Side-chain substitutions in a nanobody directed at Aliarcobacter Rad50

The target was the DNA repair protein Rad50 from Aliarcobacter, possibly a single domain of it, with the sequence: MITIQMKLKDIIEKIMIPKSKAFLNELDEMIKNHSSSEDDLEAKKDMEYFLEELQTILKAIDNNQINDKEAEEIYEKINFMLEMHENIHLDN

The starting nanobody, numbered sequentially along its chain rather than by an antibody scheme, was: QVQLQESGGGLVQAGGSLRLSCAVSGIDISSVMLYWYRQAPGKQRELVAIIIGQNLKDYADSAKGRFTISRDNTKNTVYLQMDNLKPEDTAVYYCNAQSLLGEYWGQGTQVTVSS

Modelled complex:
């Protein structure tokens, strides 16, 4: 049986963390090469908070501290974010 | 303690403009996704605008082309600029902040658009 906690852990480890780290590396290269904007520095701060939150969730899953309802809500937020990156729209 | 405080509502004539502000304390707005919702009397609350990070913005169809969401990280504040207002925009407007682990609401600000 695949639980929602297992789905959530999988999407975080296999998709969200790798994407977040790749984006953070791109921002770091832009800063290092003196090609960054203030928007890029703000995006880096945003991404650092997000990555920290992902790590907190993984730890909570491993410690059995996230119930089904909480995991479903987080999973839906992550899927919404992925959809926003591909198609900017408001779902009804 | 996280608090969201909306301001900038009021009475305005149709065709006019208002700028709503949502001052956030207790959490850095860089750590949350930011939303504006509205609720007219007798209707369900509806999403008006969303901003994720700096660049991902989207709007309900009823708001596109007239409303603009923005944020100012130095003031820890999110805004909704509302132009060409119509009587159907009359509602209580709510600021909402969400992280993966949390959700926070303001108490709302009334916007009334007279014809």
């Amino acid at each position: 049986m695949i639980t929602i906690q297992m789905k959530l852990k999988d999407i975080i480890e296999k998709i969200m963390i790798p994407k977040s780290k790749a984006f953070l590396n791109e921002l770091d290269e832009m800063i290092k090469n003196h090609s960054s904007s203030e928007d890029d520095l703000e995006a880096k701060k945003d991404m650092e908070y997000f990555l920290e939150e992902l790590q907190t969730i993984l730890k909570a899953i491993d410690n059995n501290q996230i119930n089904d309802k909480e995991a479903e809500e987080i999973y839906e937020k992550i899927n919404f974010m992925l959809e926003m990156h591909e198609n900017i729209h408001l779902d009804n | 303690q996280v608090q969201l405080q909306e301001s900038g509502g009021g009475l305005v004539q149709a065709g006019g403009s208002l700028r709503l502000s949502c001052a956030v304390s207790g959490i850095d707005i860089s750590s949350v996704m930011l939303y504006w919702y509205r609720q007219a009397p007798g209707k369900q609350r509806e999403l008006v605008a969303i901003i994720i990070g700096q660049n991902l913005k989207d709007y309900a169809d009823s708001a596109k082309g007239r409303f603009t969401i923005s944020r100012d990280n130095t003031k820890n504040t999110v805004y909704l600029q509302m132009d060409n207002l119509k009587p159907e925009d009359t509602a209580v407007y709510y600021c909402n902040a969400q992280s993966l682990l949390g959700e926070y609401w303001g108490q709302g600000t009334q916007v009334t658009v007279s014809s």

All structures and effects described here were predicted by computation, and none was measured in an experiment.

The first step combined D28Q and S31T in the nanobody's CDR1 with K57R in CDR2, and predicted affinity fell sharply. In the starting design, Asp28 formed a salt bridge with the target's Lys45 and a hydrogen bond to its Tyr49. Ser31 rested against the same tyrosine, while Lys57 only grazed the target's Ile88. The variant could not be placed on the target with confidence. Removing the charge that paired with Lys45 may have contributed, but the three effects could not be separated, and the starting design remained the running best.

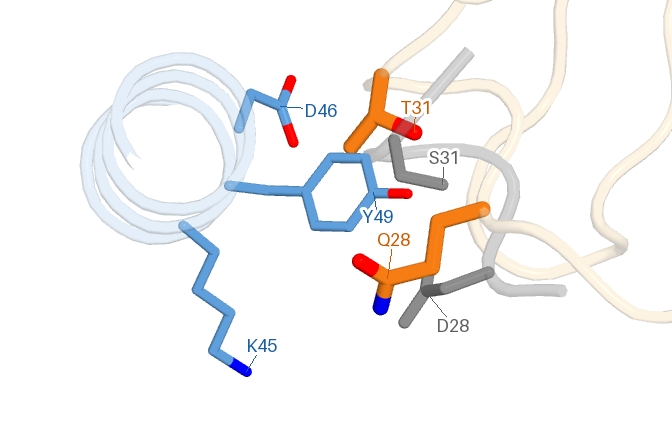
D28Q and S31T beside the target's Lys45, Asp46 and Tyr49, with old side chains in gray, new ones in orange and target residues in blue. Only one of the repeated predictions is pictured each time, with dashes for its possible hydrogen bonds; only those that persist from model to model count as bonds in the text.

The second step, S30H in CDR1, was predicted to bind much more tightly. Ser30 had lain against the target's Lys45, Asp46 and Tyr49 and made a hydrogen bond to Asp46. Histidine stayed in contact with these residues but also reached the target's Glu42, which became its hydrogen-bond partner. The imidazole ring probably suited this polar stretch of helix because it offered both a broader packing surface and a donor for a more distant carboxylate. His30 was carried forward.

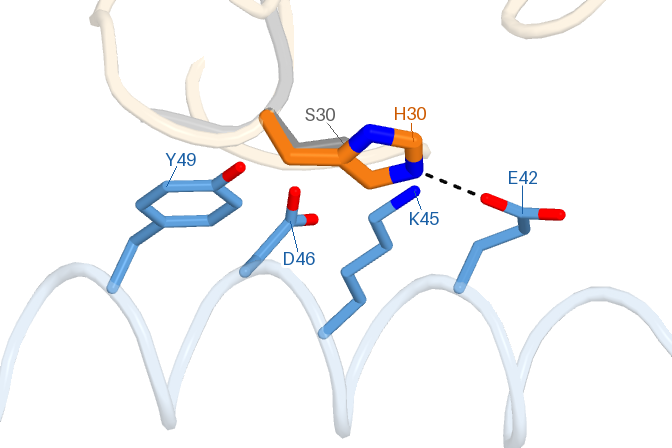
S30H with the target's Glu42, Lys45, Asp46 and Tyr49.

Predicted binding was improved again by D58K in CDR2. Aspartate and lysine both touched the target's Met84, so the contacts did not explain the gain. Replacing a negative charge with a positive one may have suited a target rich in acidic residues, although no new salt bridge appeared. Lys58 joined His30 in the running best.

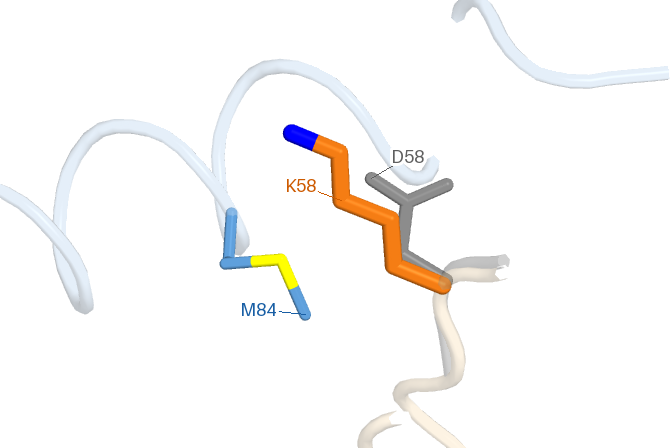
D58K next to the target's Met84.

The fourth step introduced S31M in CDR1, which was expected to reduce affinity. Like the serine it replaced, methionine lay against the target's Tyr49, and it found no further partner. The longer, flexible side chain apparently offered nothing to repay the cost of accommodating it. Ser31 was retained.

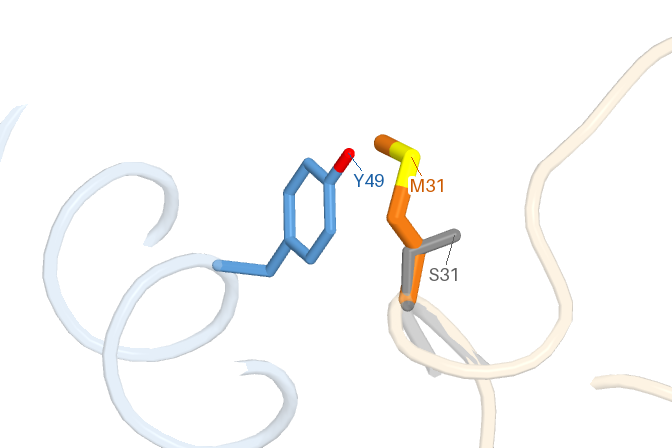
S31M beside the target's Tyr49.

With L100F in CDR3, predicted affinity fell. Leu100 sat among the target's Phe50, Ile57 and Ile78 and the side chains of Glu53 and Lys77, and its backbone was hydrogen-bonded to the latter two. Phenylalanine additionally reached the target's Leu54 and Met81, and the nanobody's Gln98 came into contact with Lys77, but the backbone bond from position 100 to Lys77 was lost. The ring may have been too bulky to enter this largely hydrophobic pocket without displacing the loop. Wider contact did not mean a better fit, and leucine stayed.

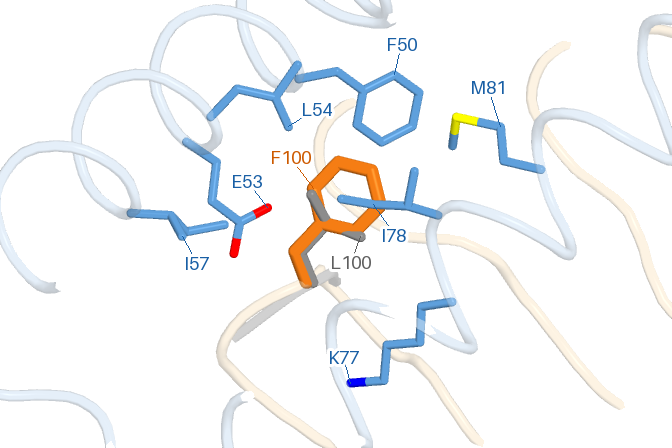
L100F among the target's Phe50, Glu53, Leu54, Ile57, Lys77, Ile78 and Met81.

The sixth step, L100A, was predicted to be severely damaging. The model found no reliable arrangement of the complex, so the new contacts were unknown. A methyl group could fill little of the space that leucine had occupied between the target's Phe50, Ile57 and Ile78, suggesting that this burial was central to holding the nanobody in place. The substitution was discarded.

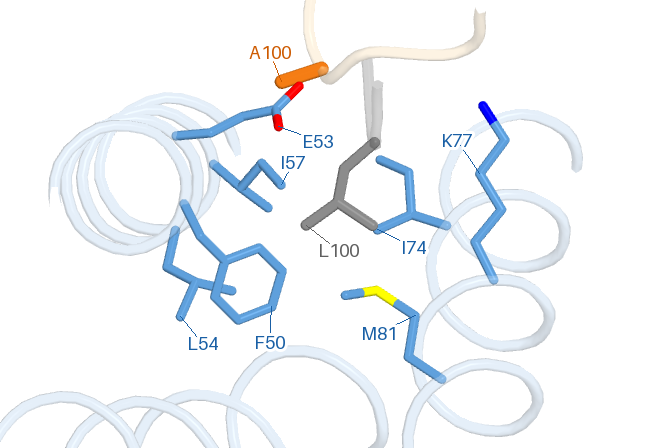
L100A laid onto the earlier design's pose, with the target's Phe50, Glu53, Leu54, Ile57, Ile74, Lys77 and Met81.

H30Y in CDR1 was next combined with L56I and K58L in CDR2, and predicted binding was greatly reduced. In the running best, His30 bonded to the target's Glu42, Leu56 lay along its Met84, His85 and Ile88, and Lys58 touched Met84. The variant had no dependable placement. It had enlarged the ring at position 30, moved the branch point at 56 and removed the charge at 58, and any of these could have been responsible. None was kept.

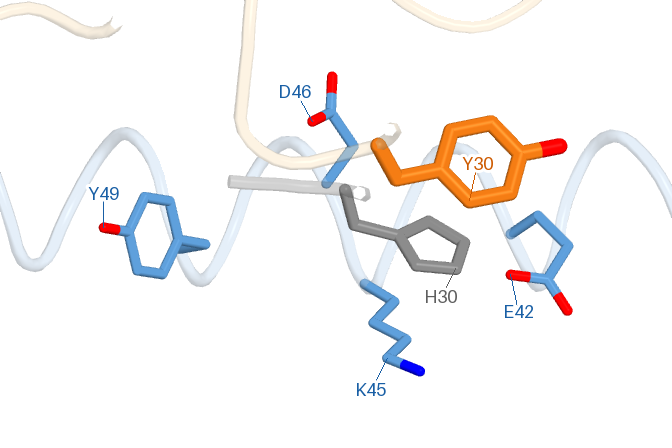
H30Y near the target's Glu42, Lys45, Asp46 and Tyr49.

The eighth step made the CDR3 substitution S99G, which was expected to reduce affinity substantially. Ser99 had formed a side-chain hydrogen bond to the target's Glu53 and a backbone bond to its Lys77. Glycine preserved only the backbone bond, and the neighbouring Leu100 lost its own bond to Lys77. The hydroxyl therefore seemed to help position the loop at the pocket, and the added flexibility of glycine may have compounded its loss. Ser99 remained.

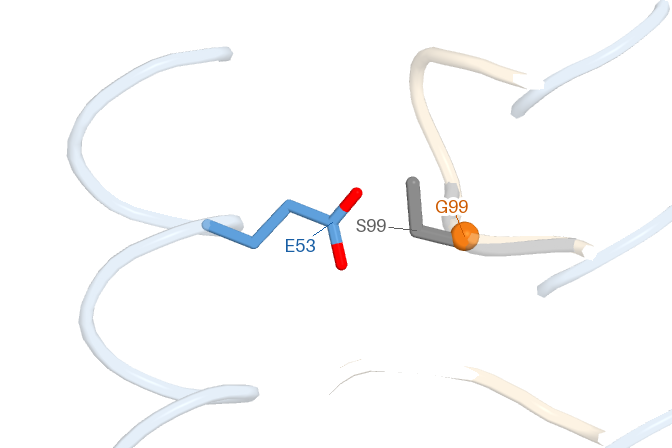
S99G beside the target's Glu53.

The variant carrying L100V was predicted to bind far more weakly. Valine maintained the backbone bonds to the target's Glu53 and Lys77 and still met Phe50, Ile57 and Ile78, touching Ile74 as well while no longer packing against Lys77. Being shorter than leucine and branched nearer the backbone, it probably filled the pocket less completely. Hydrophobic character alone was apparently insufficient, and the running best was unchanged.

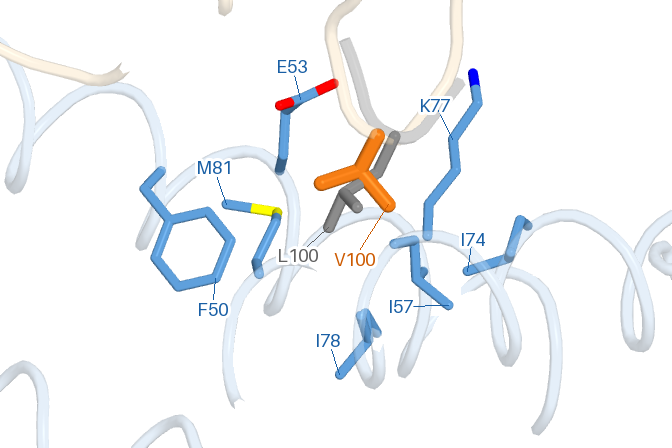
L100V among the target's Phe50, Glu53, Ile57, Ile74, Lys77, Ile78 and Met81.

The tenth step, L100K, brought a steep fall in predicted affinity. No trustworthy model of the complex emerged. To take the place of leucine, lysine would have had to carry a charged amine into mostly nonpolar surroundings close to the target's own Lys77, a plausible reason for the loss. Leu100 was again retained.

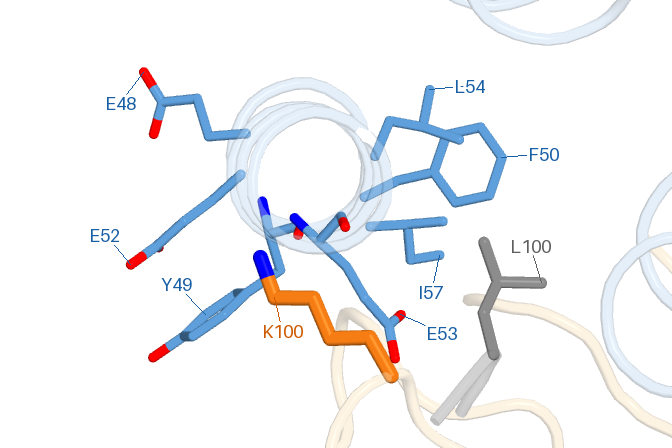
L100K laid onto the earlier design's pose, with the target's Glu48, Tyr49, Phe50, Glu52, Glu53, Leu54 and Ile57.

G102L, further along CDR3, was predicted to be tolerated, with essentially no change in binding. Glycine and leucine alike made only glancing contact with the target's Glu53 and Lys77. The position seemed to lie at the margin of the interface, where an added side chain had little to engage. The running best kept its glycine.

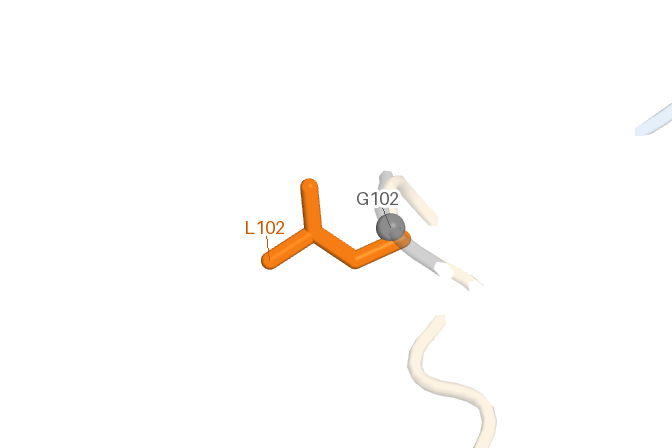
G102L, with no target residue close enough to be drawn.

The twelfth step joined I50V in CDR2 to L101R and G102S in CDR3, and the combination was predicted to be advantageous. Leu101 had rested against the target's Glu53 and Ile57. Arginine kept the Ile57 contact and the backbone bond to Glu53, and extended to the target's Ile66 and to a salt bridge with its Glu70. Val50 touched the target's Met84 in addition to Phe80, which isoleucine had already contacted, while Ser102 only brushed Lys77. The nanobody's Tyr35 and Ile52 also gained contacts with the target's Phe80 and Met81, respectively. Either the new charge pair or closer seating against the hydrophobic helix could have helped, but no single substitution could be credited. All three entered the running best.

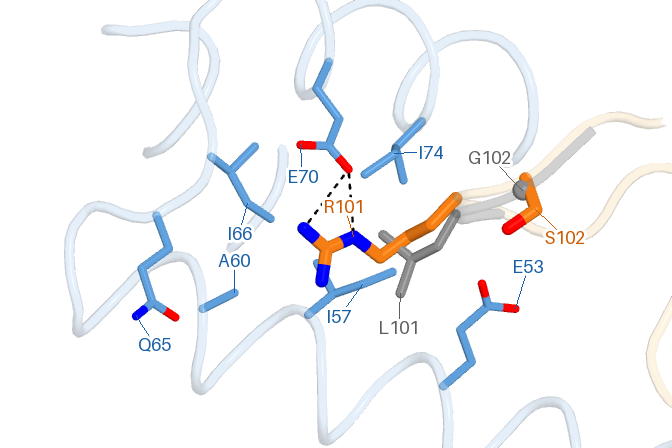
L101R and G102S with the target's Glu53, Ile57, Ala60, Gln65, Ile66, Glu70 and Ile74.

Predicted binding was reduced by S31Y in CDR1. The new ring met the target's Tyr49, as serine had, but gained no other contact. Together with the methionine result, this suggested that extra bulk was unhelpful at position 31, even when it placed one aromatic residue beside another. Serine was kept.

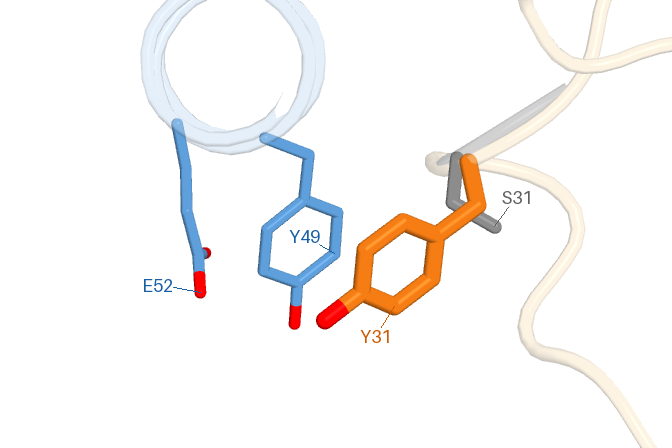
S31Y beside the target's Tyr49 and Glu52.

In the fourteenth step, H30K, predicted affinity dropped markedly. Lysine still lay against the target's Lys45, Asp46 and Tyr49, but the hydrogen bond to Glu42 disappeared, as did the contact between Glu42 and the nanobody's framework residue Asn73. A positive charge was thus no substitute for histidine, despite the acidic residues nearby. The shape and bonding geometry of the ring probably mattered, and the target's Lys45 may also have repelled the amine. His30 stayed.

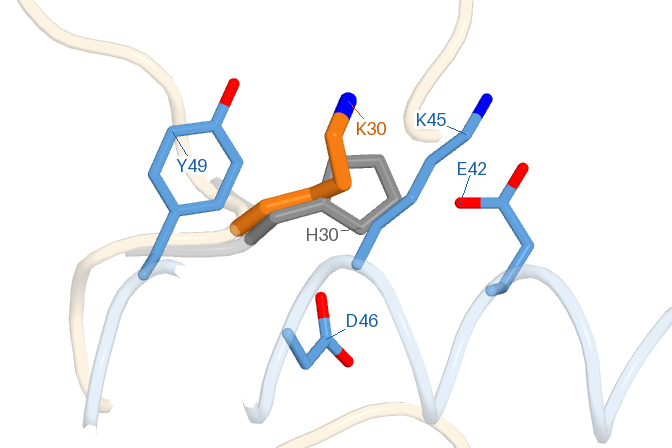
H30K with the target's Glu42, Lys45, Asp46 and Tyr49.

R101M in CDR3 left predicted binding about the same. Methionine gave up the salt bridge to the target's Glu70 and the contact with Ile66, lying instead along Glu53, Thr56 and Ile57 with the backbone bond to Glu53 intact. The nanobody's Leu100 also lost touch with the target's Ile74. The salt bridge therefore appeared dispensable when another long, flexible side chain supplied packing, which cautioned against attributing the earlier gain to charge. Arg101 remained in the running best.

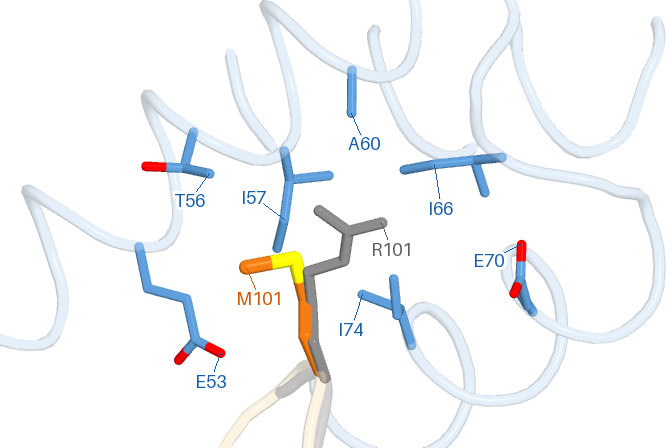
R101M with the target's Glu53, Thr56, Ile57, Ala60, Ile66, Glu70 and Ile74.

The sixteenth step, D28I in CDR1, was predicted to be damaging. Isoleucine could form neither the salt bridge to the target's Lys45 nor the hydrogen bond to Tyr49, and it scarcely reached the tyrosine at all. The effects spread across the interface. The nanobody's Ser99 and Arg101 lost their hydrogen bonds to Glu53, and Asn73 left Glu42, although Met33 met the target's Lys77 and Gln54 bonded to its Asp46. Asp28 seemed to help set the orientation of the whole nanobody, and it was retained.

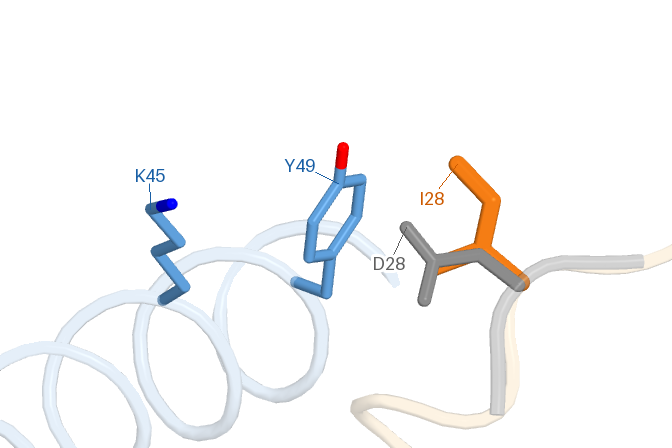
D28I near the target's Lys45 and Tyr49.

L100A was then repeated on the newer running best, and once more the variant was predicted to bind much more weakly. In this background the leucine contacted the target's Leu54 and Ile74 as well as its earlier partners. With alanine, the position of the nanobody again became uncertain. The substitutions gained in the meantime had apparently not relieved the dependence on Leu100, which was kept.

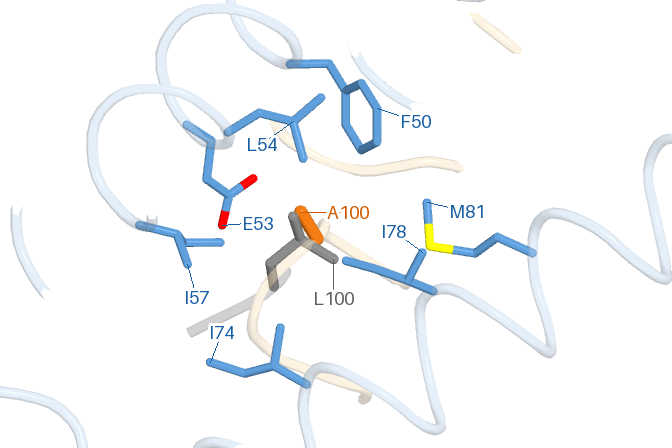
L100A with the target's Phe50, Glu53, Leu54, Ile57, Ile74, Ile78 and Met81.

The eighteenth step, R101F, was expected to reduce affinity considerably. Phenylalanine lay against the target's Glu53, Thr56, Ile57 and Ile74, but lost both the salt bridge to Glu70 and the backbone bond to Glu53. Elsewhere, the nanobody's His30 bonded to the target's Asp46, Met33 touched Lys77, and Asn73 parted from Glu42. Since methionine had managed without the salt bridge, the likelier cause was a rigid ring that shifted the loop and broke the backbone bond preserved by leucine, arginine and methionine. The substitution was not adopted.

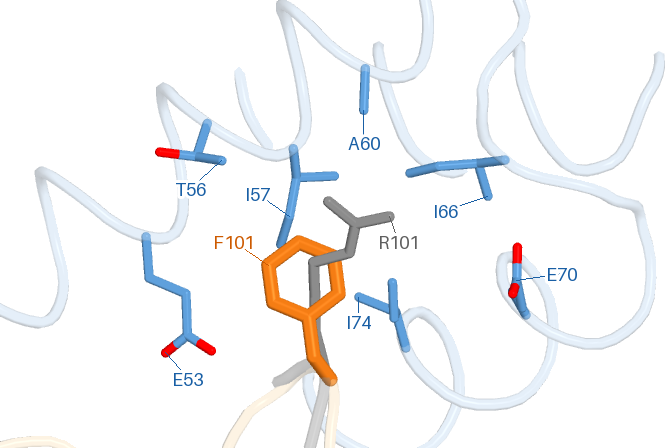
R101F with the target's Glu53, Thr56, Ile57, Ala60, Ile66, Glu70 and Ile74.

When D28E and H30Y in CDR1 were combined with R101S in CDR3, predicted affinity fell heavily. Glu28 retained the negative charge but not the bonds to the target's Lys45 and Tyr49, suggesting that side-chain length mattered. Tyr30 covered the target's Glu42, Lys45, Asp46 and Tyr49 without the hydrogen bond that histidine had made, and Ser101 kept only the backbone bond to Glu53. The nanobody's Met33 gained contact with the target's Lys77, while Leu100 lost Ile74. With interactions removed at all three sites, the loss could not be assigned to any one, and the running best stood.

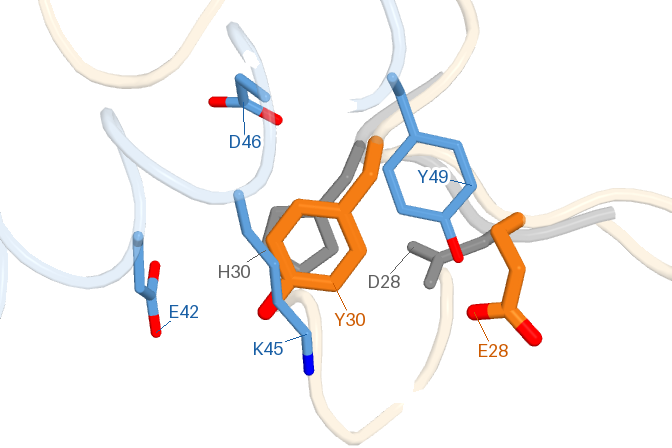
H30Y and D28E with the target's Glu42, Lys45, Asp46 and Tyr49.

The best design overall came from the twelfth step and carried S30H, I50V, D58K, L101R and G102S. It was predicted to bind far more tightly than the starting nanobody, with a confidently modelled interface.

Its sequence was: QVQLQESGGGLVQAGGSLRLSCAVSGIDIHSVMLYWYRQAPGKQRELVAVIIGQNLKKYADSAKGRFTISRDNTKNTVYLQMDNLKPEDTAVYYCNAQSLRSEYWGQGTQVTVSS

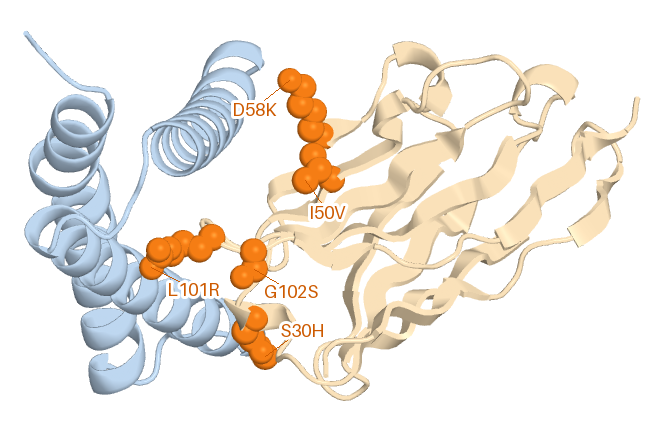
The final complex, with the target in pale blue, the nanobody in pale orange and the side chains that differ from the start as orange spheres.

Taken together, the predictions favored a binder anchored by leucine at position 100, in the pocket lined by the target's Phe50, Leu54, Ile57, Ile74 and Ile78. Smaller, aromatic and charged replacements all lowered predicted affinity. Around this anchor they favored Ser99 and a CDR3 backbone able to bond to the target's Glu53 and Lys77, with a long, flexible residue such as arginine or methionine at 101. Position 102 appeared permissive.

In CDR1, the predictions favored aspartate at 28 for the target's Lys45 and Tyr49, histidine at 30 for its Glu42, and a small residue at 31. The framework residues Arg71 and Asn73 supported this region through the target's Asp46 and Glu42. The nanobody's Met33, Tyr35, Val50, Ile52 and Leu56 covered the largely hydrophobic surface running from the target's Phe80 to Ile88, although none was varied alone, and lysine was preferred to aspartate at nearby position 58. The changes to avoid were replacement of Leu100, glycine at 99, phenylalanine at 101, bulk at 31, and substitutions at 28 or 30 that gave up their polar bonds to the target.